Fitting a nanobody to a periplasmic protein from Campylobacter concisus

The site on this Campylobacter concisus periplasmic protein posed a problem of mixed chemistry. Its strands placed nonpolar and aromatic side chains among acids, lysines and amides, with loops and a short helix alongside. A binder had to cover the greasy patches without burying charged or polar groups unpartnered.

The target sequence was: MNKIRFLVMLLFIVCSTYAKDINLTGFYKNEPCNISIEITKNTNKAKYFYKIVDNNQTKSQGYISSIKSNGEGEFYIKFKKIDGMYENGSIVIQNYGNSMNEYNHFEDCDSKYLKFDK

The starting binder was a 121-residue nanobody (VHH): QVQLVETGGGSVQAGDSLTLSCAASERNFGIVEIGWYRQVPGKEREPVAALIIPNGKTNYADSVEGRFTISRDNAKNTMYLRMSSLKPEDTAVYYCAAIMLIGYNLPKYYWGQGTQVTVSS

Predicted structure:
Amino acid sequence: MNKIRFLVMLLFIVCSTYAKDINLTGFYKNEPCNISIEITKNTNKAKYFYKIVDNNQTKSQGYISSIKSNGEGEFYIKFKKIDGMYENGSIVIQNYGNSMNEYNHFEDCDSKYLKFDK
Amino acid sequence: QVQLVETGGGSVQAGDSLTLSCAASERNFGIVEIGWYRQVPGKEREPVAALIIPNGKTNYADSVEGRFTISRDNAKNTMYLRMSSLKPEDTAVYYCAAIMLIGYNLPKYYWGQGTQVTVSS
Repeated sequence: MNKIRFLVMLLFIVCSTYAKDINLTGFYKNEPCNISIEITKNTNKAKYFYKIVDNNQTKSQGYISSIKSNGEGEFYIKFKKIDGMYENGSIVIQNYGNSMNEYNHFEDCDSKYLKFDK
Repeated sequence: QVQLVETGGGSVQAGDSLTLSCAASERNFGIVEIGWYRQVPGKEREPVAALIIPNGKTNYADSVEGRFTISRDNAKNTMYLRMSSLKPEDTAVYYCAAIMLIGYNLPKYYWGQGTQVTVSS
């Protein structure tokens, strides 16, 4: 008596795992403030490198160490001390806060929110 | 063309809790801030709570900090304001709002129609 095999045939719920595979590579520009973000990928280390240029001067560059998804197409990226969000082919950054603090990433740009498009 | 609809308002007593919901008509890319405002008749609309989309930080008016919590459920295109320890001074029409960037830098505000919250002693 053995069995009926339960097998099992289970059930492959093919969950379409919509992709955790985003490709951040590209050149993203905020034209009005003349700020750019270039992201490249080092395939040997499986990491992204970024370079932020503010009015033709390098503002920040390095490896992206944190990419966090909220599961709905928003990806939070740390560019060292600058937080950004990737969504739908664009990156958005909060340039300055509401308090009167030193929180001002791009001092010559007077916009609170900046969108960077390819 | 973003449409926002608030629900969950009503009459409660001081010390009660109430949760407001704000549903968007469809998923909208380019939103950088969502929030709640309130207005007492004869006064200007004032900010209550905000969620900063690009970094996930929240801001609260001093009068509600510690009592109110803003959140969102992105899968449902809905944001919430959980209000606890309600006071008569919280009586107002509550509006949800979203800020969308037009182009690179230009903010555009979208508002719901408002929902009444009344807190009795």

Residues are numbered sequentially along each chain, not by an antibody scheme. All structures and outcomes here were computed, with each design judged at its predicted interface, and none was measured. Each trial was made from the best design so far, called the reference, and compared with it.

In the starting model, the binder's V32, E33, I52, P54 and L101 gathered around target Y113. CDR2 also reached target Y76, D83, M85 and Q94, while Y104 and N105 in CDR3 lay against target N30 and P32. Binder R27 and R72 formed salt bridges with target E87 and E74, respectively.

Trial 1 combined P54N in CDR2 with N105I in CDR3, and was predicted to bind far more weakly. Binder P54 had rested on target V92 and Y113, and N105 had hydrogen-bonded to target N30 and S111. The variant had no reliable bound model. Putting an amide on a nonpolar patch and removing one from polar partners could each have been costly.

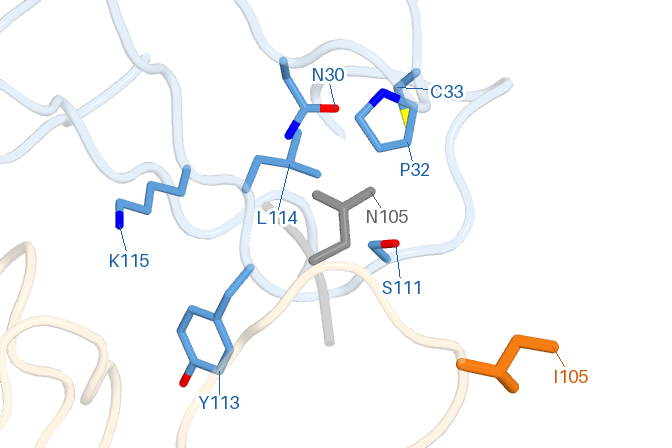
N105I laid onto the reference pose near target N30, P32 and S111, with the old side chain gray, the new one orange and target residues blue. The close-ups each come from a single predicted structure, whose polar contacts are dashed; some don't hold up in repeat predictions, and the text doesn't count them.

Trial 2 made P54I alone, and predicted binding was essentially unchanged. Isoleucine kept the proline's contacts with target V92 and Y113 and extended to D83, G84 and M85. Binder E33 gained a salt bridge to target K112, but binder N105 lost its hydrogen bond to target S111. The site evidently had room for a larger nonpolar group, though without net benefit, and the change was not kept.

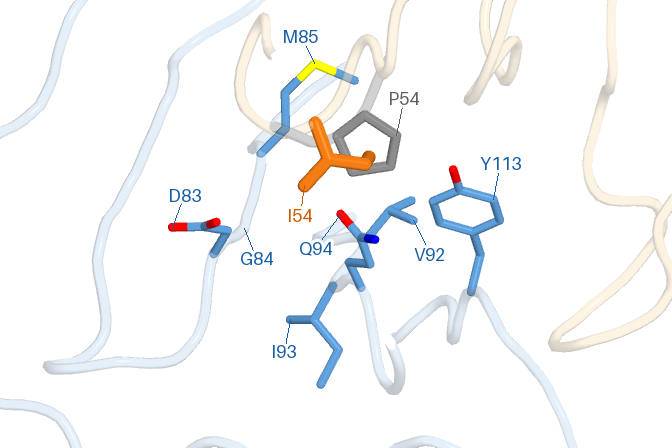
P54I among target D83, G84, M85, V92 and Y113.

Trial 3 introduced G30L and V32K in CDR1 and L101I in CDR3, a set the calculation strongly disfavored. Binder G30 had only grazed target E87, whereas V32 and L101 had both leaned on target Y113. No dependable pose emerged. A charge in that nonpolar cluster was one plausible cause, and loss of the flexible glycine another.

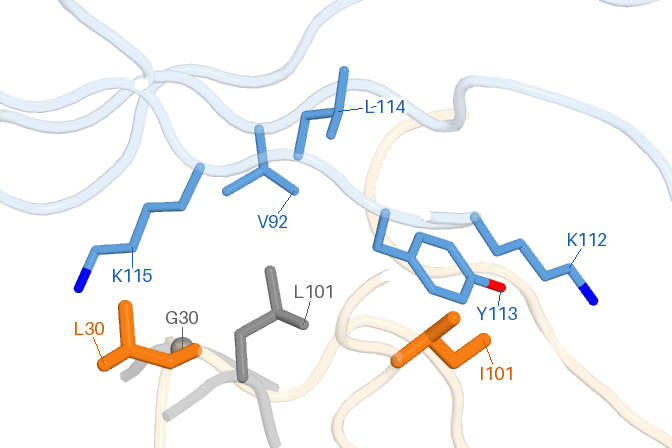
L101I and G30L laid onto the reference pose, with target V92, Y113 and K115.

Trial 4 paired F29V in CDR1 with N59L in CDR2, and the calculation rated it about level with the reference. Valine gave up the phenylalanine's packing on target E87 and N88. Leucine settled against target M100 and N101, where the asparagine had only brushed N98. Loss and gain may have offset each other, and neither change was kept.

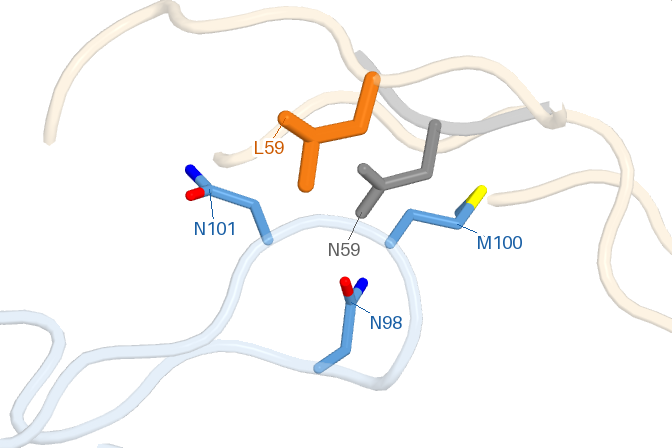
N59L beside target N98, M100 and N101.

Trial 5, with I53V in CDR2 and L101V in CDR3, was predicted to bind more weakly. Binder position 53 still touched target M85 but lost its backbone hydrogen bond to Y76. Position 101 kept target Y113 but no longer reached K115. A new backbone hydrogen bond from binder G30 to target E87 apparently did not make up for the shorter side chains.

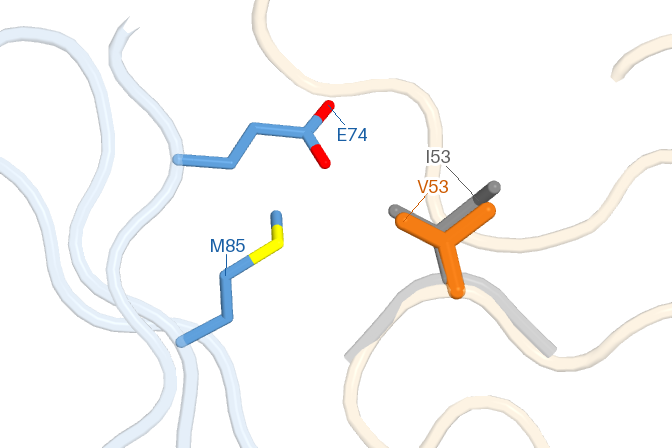
I53V near target E74 and M85.

Trial 6 brought in G30H, L101Y and Y104W, and was predicted to bind much more weakly. Binder L101 had sat against target Y113 and K115, and Y104 had covered target N30, E31, P32 and D117 while pairing backbone to backbone with K115. The variant could not be placed with confidence. Every change added bulk, so crowding was a reasonable guess, though no single position could be blamed.

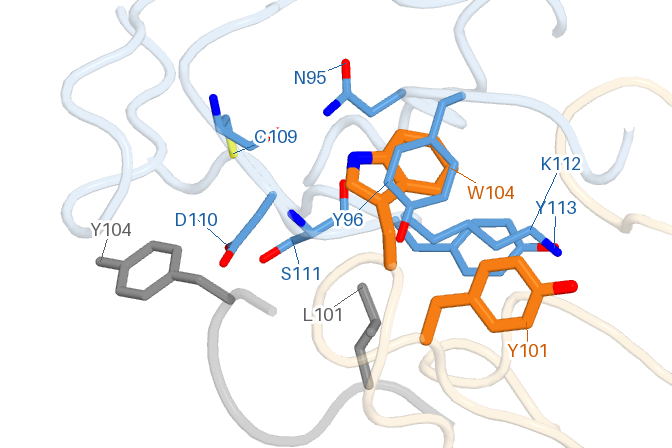
Y104W and L101Y laid onto the reference pose, with target S111, K112 and Y113.

Trial 7 made the single CDR2 change I52N, which the calculation heavily disfavored. The isoleucine had packed against target Y113, and with asparagine no trustworthy complex was found. The two side chains are similar in size, which suggested that nonpolar character mattered here, either for covering the ring or for supporting the loop.

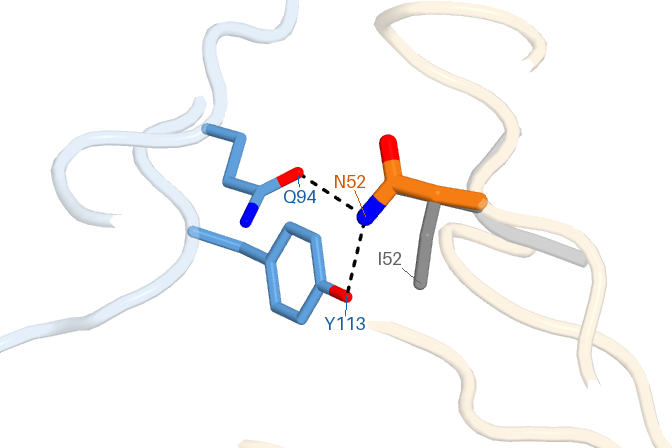
I52N near target Q94 and Y113.

Trial 8 changed the next residue, I53A, and predicted binding fell sharply. Binder I53 had packed on target M85 and hydrogen-bonded through its backbone to Y76, and the alanine variant had no convincing pose. Alanine retains the backbone groups, so the larger side chain probably helped hold CDR2 in position. That reading also fitted the milder decline when valine stood here in trial 5.

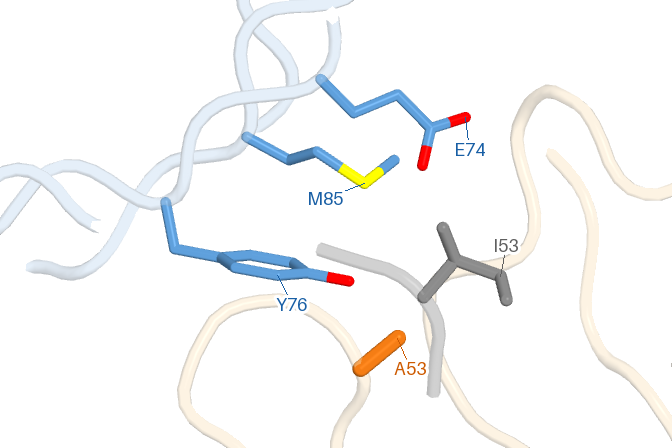
I53A near target E74, Y76 and M85.

Trial 9 combined I31L and I34V in CDR1 with P54I, and was predicted to bind more tightly. Neither CDR1 position made steady contact with the target before or after. Binder I54 spread from the proline's partners, target V92 and Y113, to D83, G84, M85 and Q94. Binder E33 gained packing on target Y113 and a salt bridge to K112, and framework P47 met target M100. Meanwhile binder I52 left target Y113, N55 lost its hydrogen bond to target Q94, and R72 lost its salt bridge to target E74. Since P54I alone had been neutral, the CDR1 changes may have helped indirectly by adjusting the binder's own packing. All three were carried into the new reference.

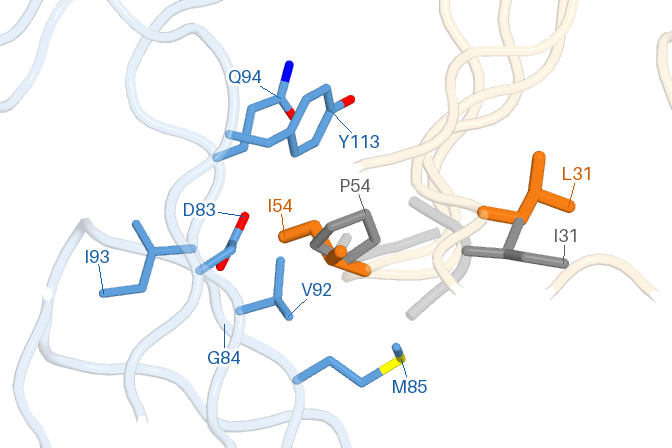
P54I and I31L, with target D83, M85, V92, Q94 and Y113.

Trial 10 made I53L and Y104L, and the calculation favored the pair. Binder position 53 by now only skimmed target Y76 and M85, and leucine did the same. At position 104, leucine kept the tyrosine's contact with target P32 and its backbone pairing with K115. It added packing on K115 and a backbone hydrogen bond to target N30, while contact with D117 lapsed in this model. A smaller side chain may have let CDR3 sit closer, but the two changes were not tested apart. Both joined the reference.

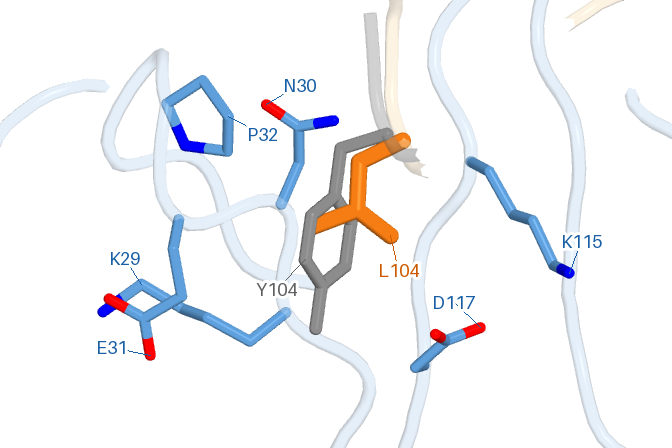
Y104L among target N30, P32, K115 and D117.

Trial 11 made P107I in CDR3 and was predicted to tighten binding. The proline had made no lasting target contact, whereas isoleucine packed on target Y113, and binder L101 gained contact with target V92. This lone change probably worked by extending the nonpolar cover around the tyrosine, perhaps helped by a backbone freed from the proline ring. The variant became the reference.

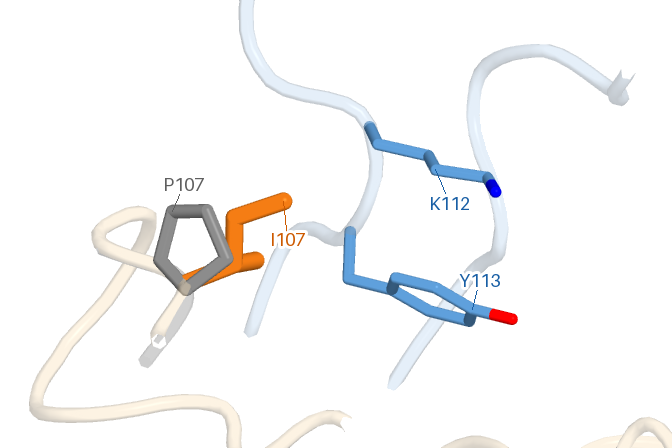
P107I beside target K112 and Y113.

Trial 12 tested R27E and V32F in CDR1 with A50L in CDR2, and was predicted to bind far more weakly. In the reference, binder R27 formed a salt bridge with target E72, V32 touched target Y113, and A50 lay at the fringe of target N98 and M100. The variant's placement was too uncertain to interpret. Reversing the charge would have set acid against acid, and either enlarged side chain might have lacked room.

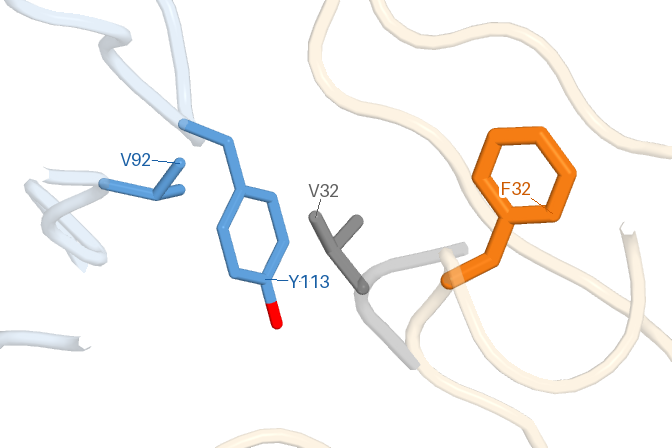
V32F laid onto the reference pose near target V92 and Y113.

Trial 13, comprising L53I, N59W and L101I, was strongly disfavored by the calculation. The restored I53 packed on target M85, and I101 added target L114 to the leucine's partners. Tryptophan at binder position 59 kept contact with target M100 but lacked the hydrogen bond that the asparagine by then made to N98. The pose shifted, and packing of binder E33 on target Y113 and of binder P47 on target M100 disappeared. Local gains seemed to have come at the expense of the overall fit.

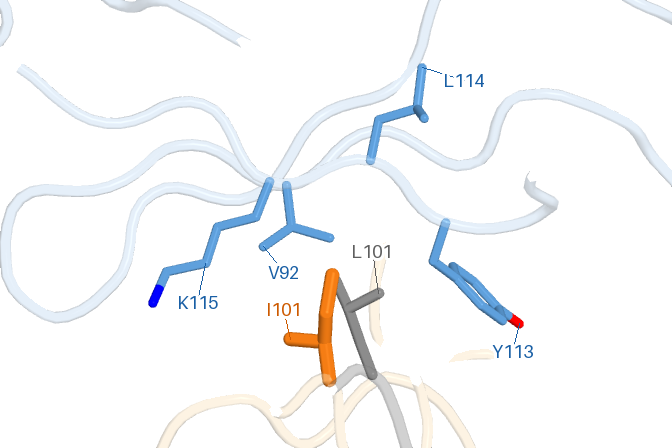
L101I among target V92, Y113, L114 and K115.

Trial 14 made R27N, V32I and I54T, and predicted binding was much weaker. No credible pose was obtained. The changes removed the charge that paired with target E72, enlarged a residue against target Y113, and put a smaller, more polar side chain where binder I54 had covered target M85, V92 and Y113. Any of these could have contributed.

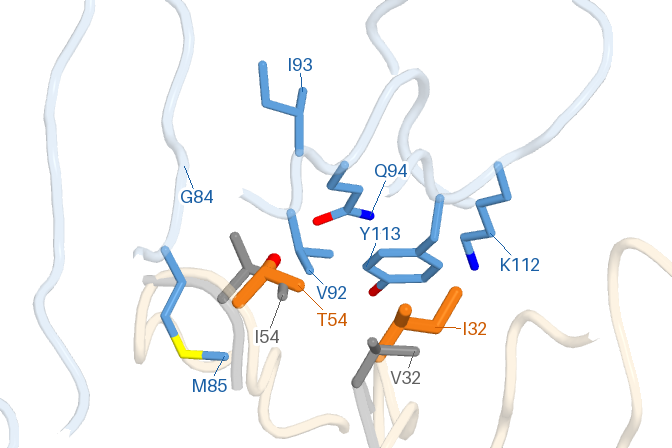
I54T and V32I laid onto the reference pose, with target M85, V92 and Y113.

Trial 15 combined G30R, I54L and N105I, which the calculation also disfavored by a wide margin. Binder G30 had no steady target partner, I54 occupied the patch around target V92, and N105 lay against target P32 and S111, with a backbone hydrogen bond to the latter. Again the complex could not be modelled reliably. Both N105I and replacement of G30 had appeared in earlier steep declines, but never alone, so they remained only suspects.

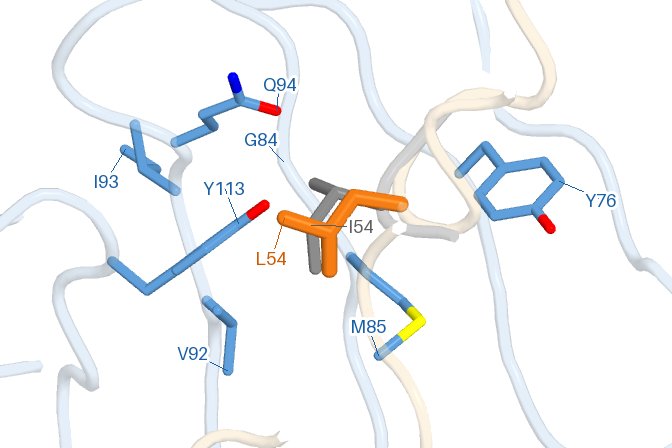
I54L among target Y76, M85, V92 and Y113.

Trial 16 paired N59L with I99W in CDR3, and was predicted to bind much more weakly. Leucine packed on target M100 and N101 but gave up the hydrogen bond to N98. Binder I99 had been marginally in touch with target K112, and tryptophan found no stable target contact. Binder K57 lost its salt bridge to target D83, and binder N105 its backbone hydrogen bond to target S111. N59L had been tolerated in trial 4, so either the tryptophan disturbed the loops or the asparagine mattered more in this reference.

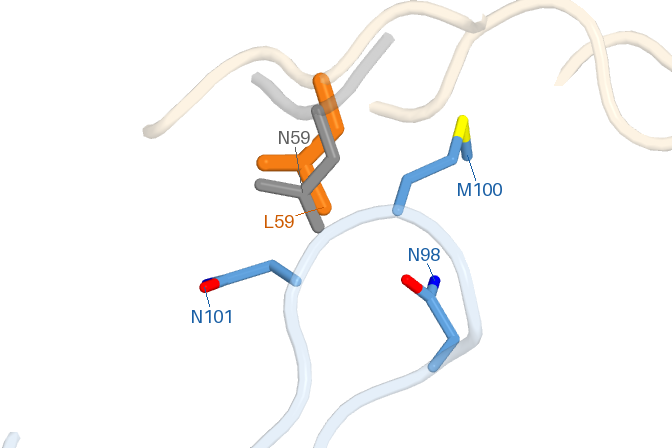
N59L near target N98, M100 and N101.

The best design overall was that of trial 11, carrying I31L, I34V, I53L, P54I, Y104L and P107I. It had a confidently modelled interface and was predicted to bind far more tightly than the start.

Its sequence was: QVQLVETGGGSVQAGDSLTLSCAASERNFGLVEVGWYRQVPGKEREPVAALILINGKTNYADSVEGRFTISRDNAKNTMYLRMSSLKPEDTAVYYCAAIMLIGLNLIKYYWGQGTQVTVSS

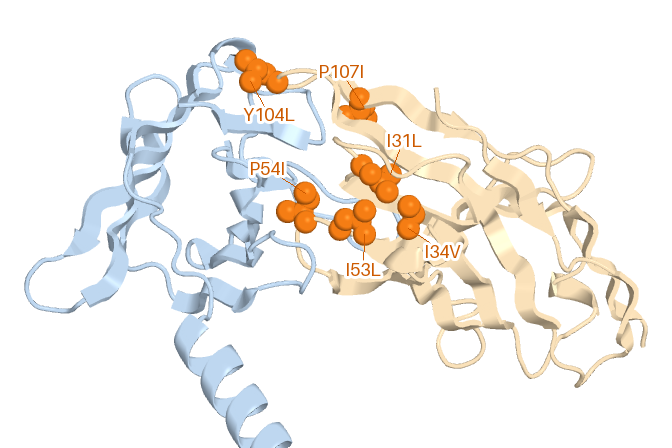
The final complex, with the target pale blue, the binder pale orange and side chains that differ from the start as orange spheres.

The predictions favored a binder that surrounded target Y113 and the neighboring V92 and M85 with moderately sized aliphatic side chains: V32, I54, L101 and I107. Of these, only I107 improved the prediction as a single change. Binder positions 52 and 53 appeared to need substantial nonpolar residues, even though their direct contacts faded. In CDR3, the favored arrangement had L104 and N105 against target P32, with backbone hydrogen bonds to target N30, S111 and K115.

Around this core, the preferred model matched polar partners: binder R27 with target E72, E33 with target K112 and Y113, N55 and K57 with target D83, and N59 with target N98. Binder K57 also lay close to the like-charged target K78, a possible liability left untested. The clearest changes to avoid were asparagine at binder position 52 and alanine at 53. On the weaker evidence of combined changes, the predictions also argued against replacing G30, R27, V32, L101 or N105, putting polar residues at 54, or adding large aromatics to the binding loops.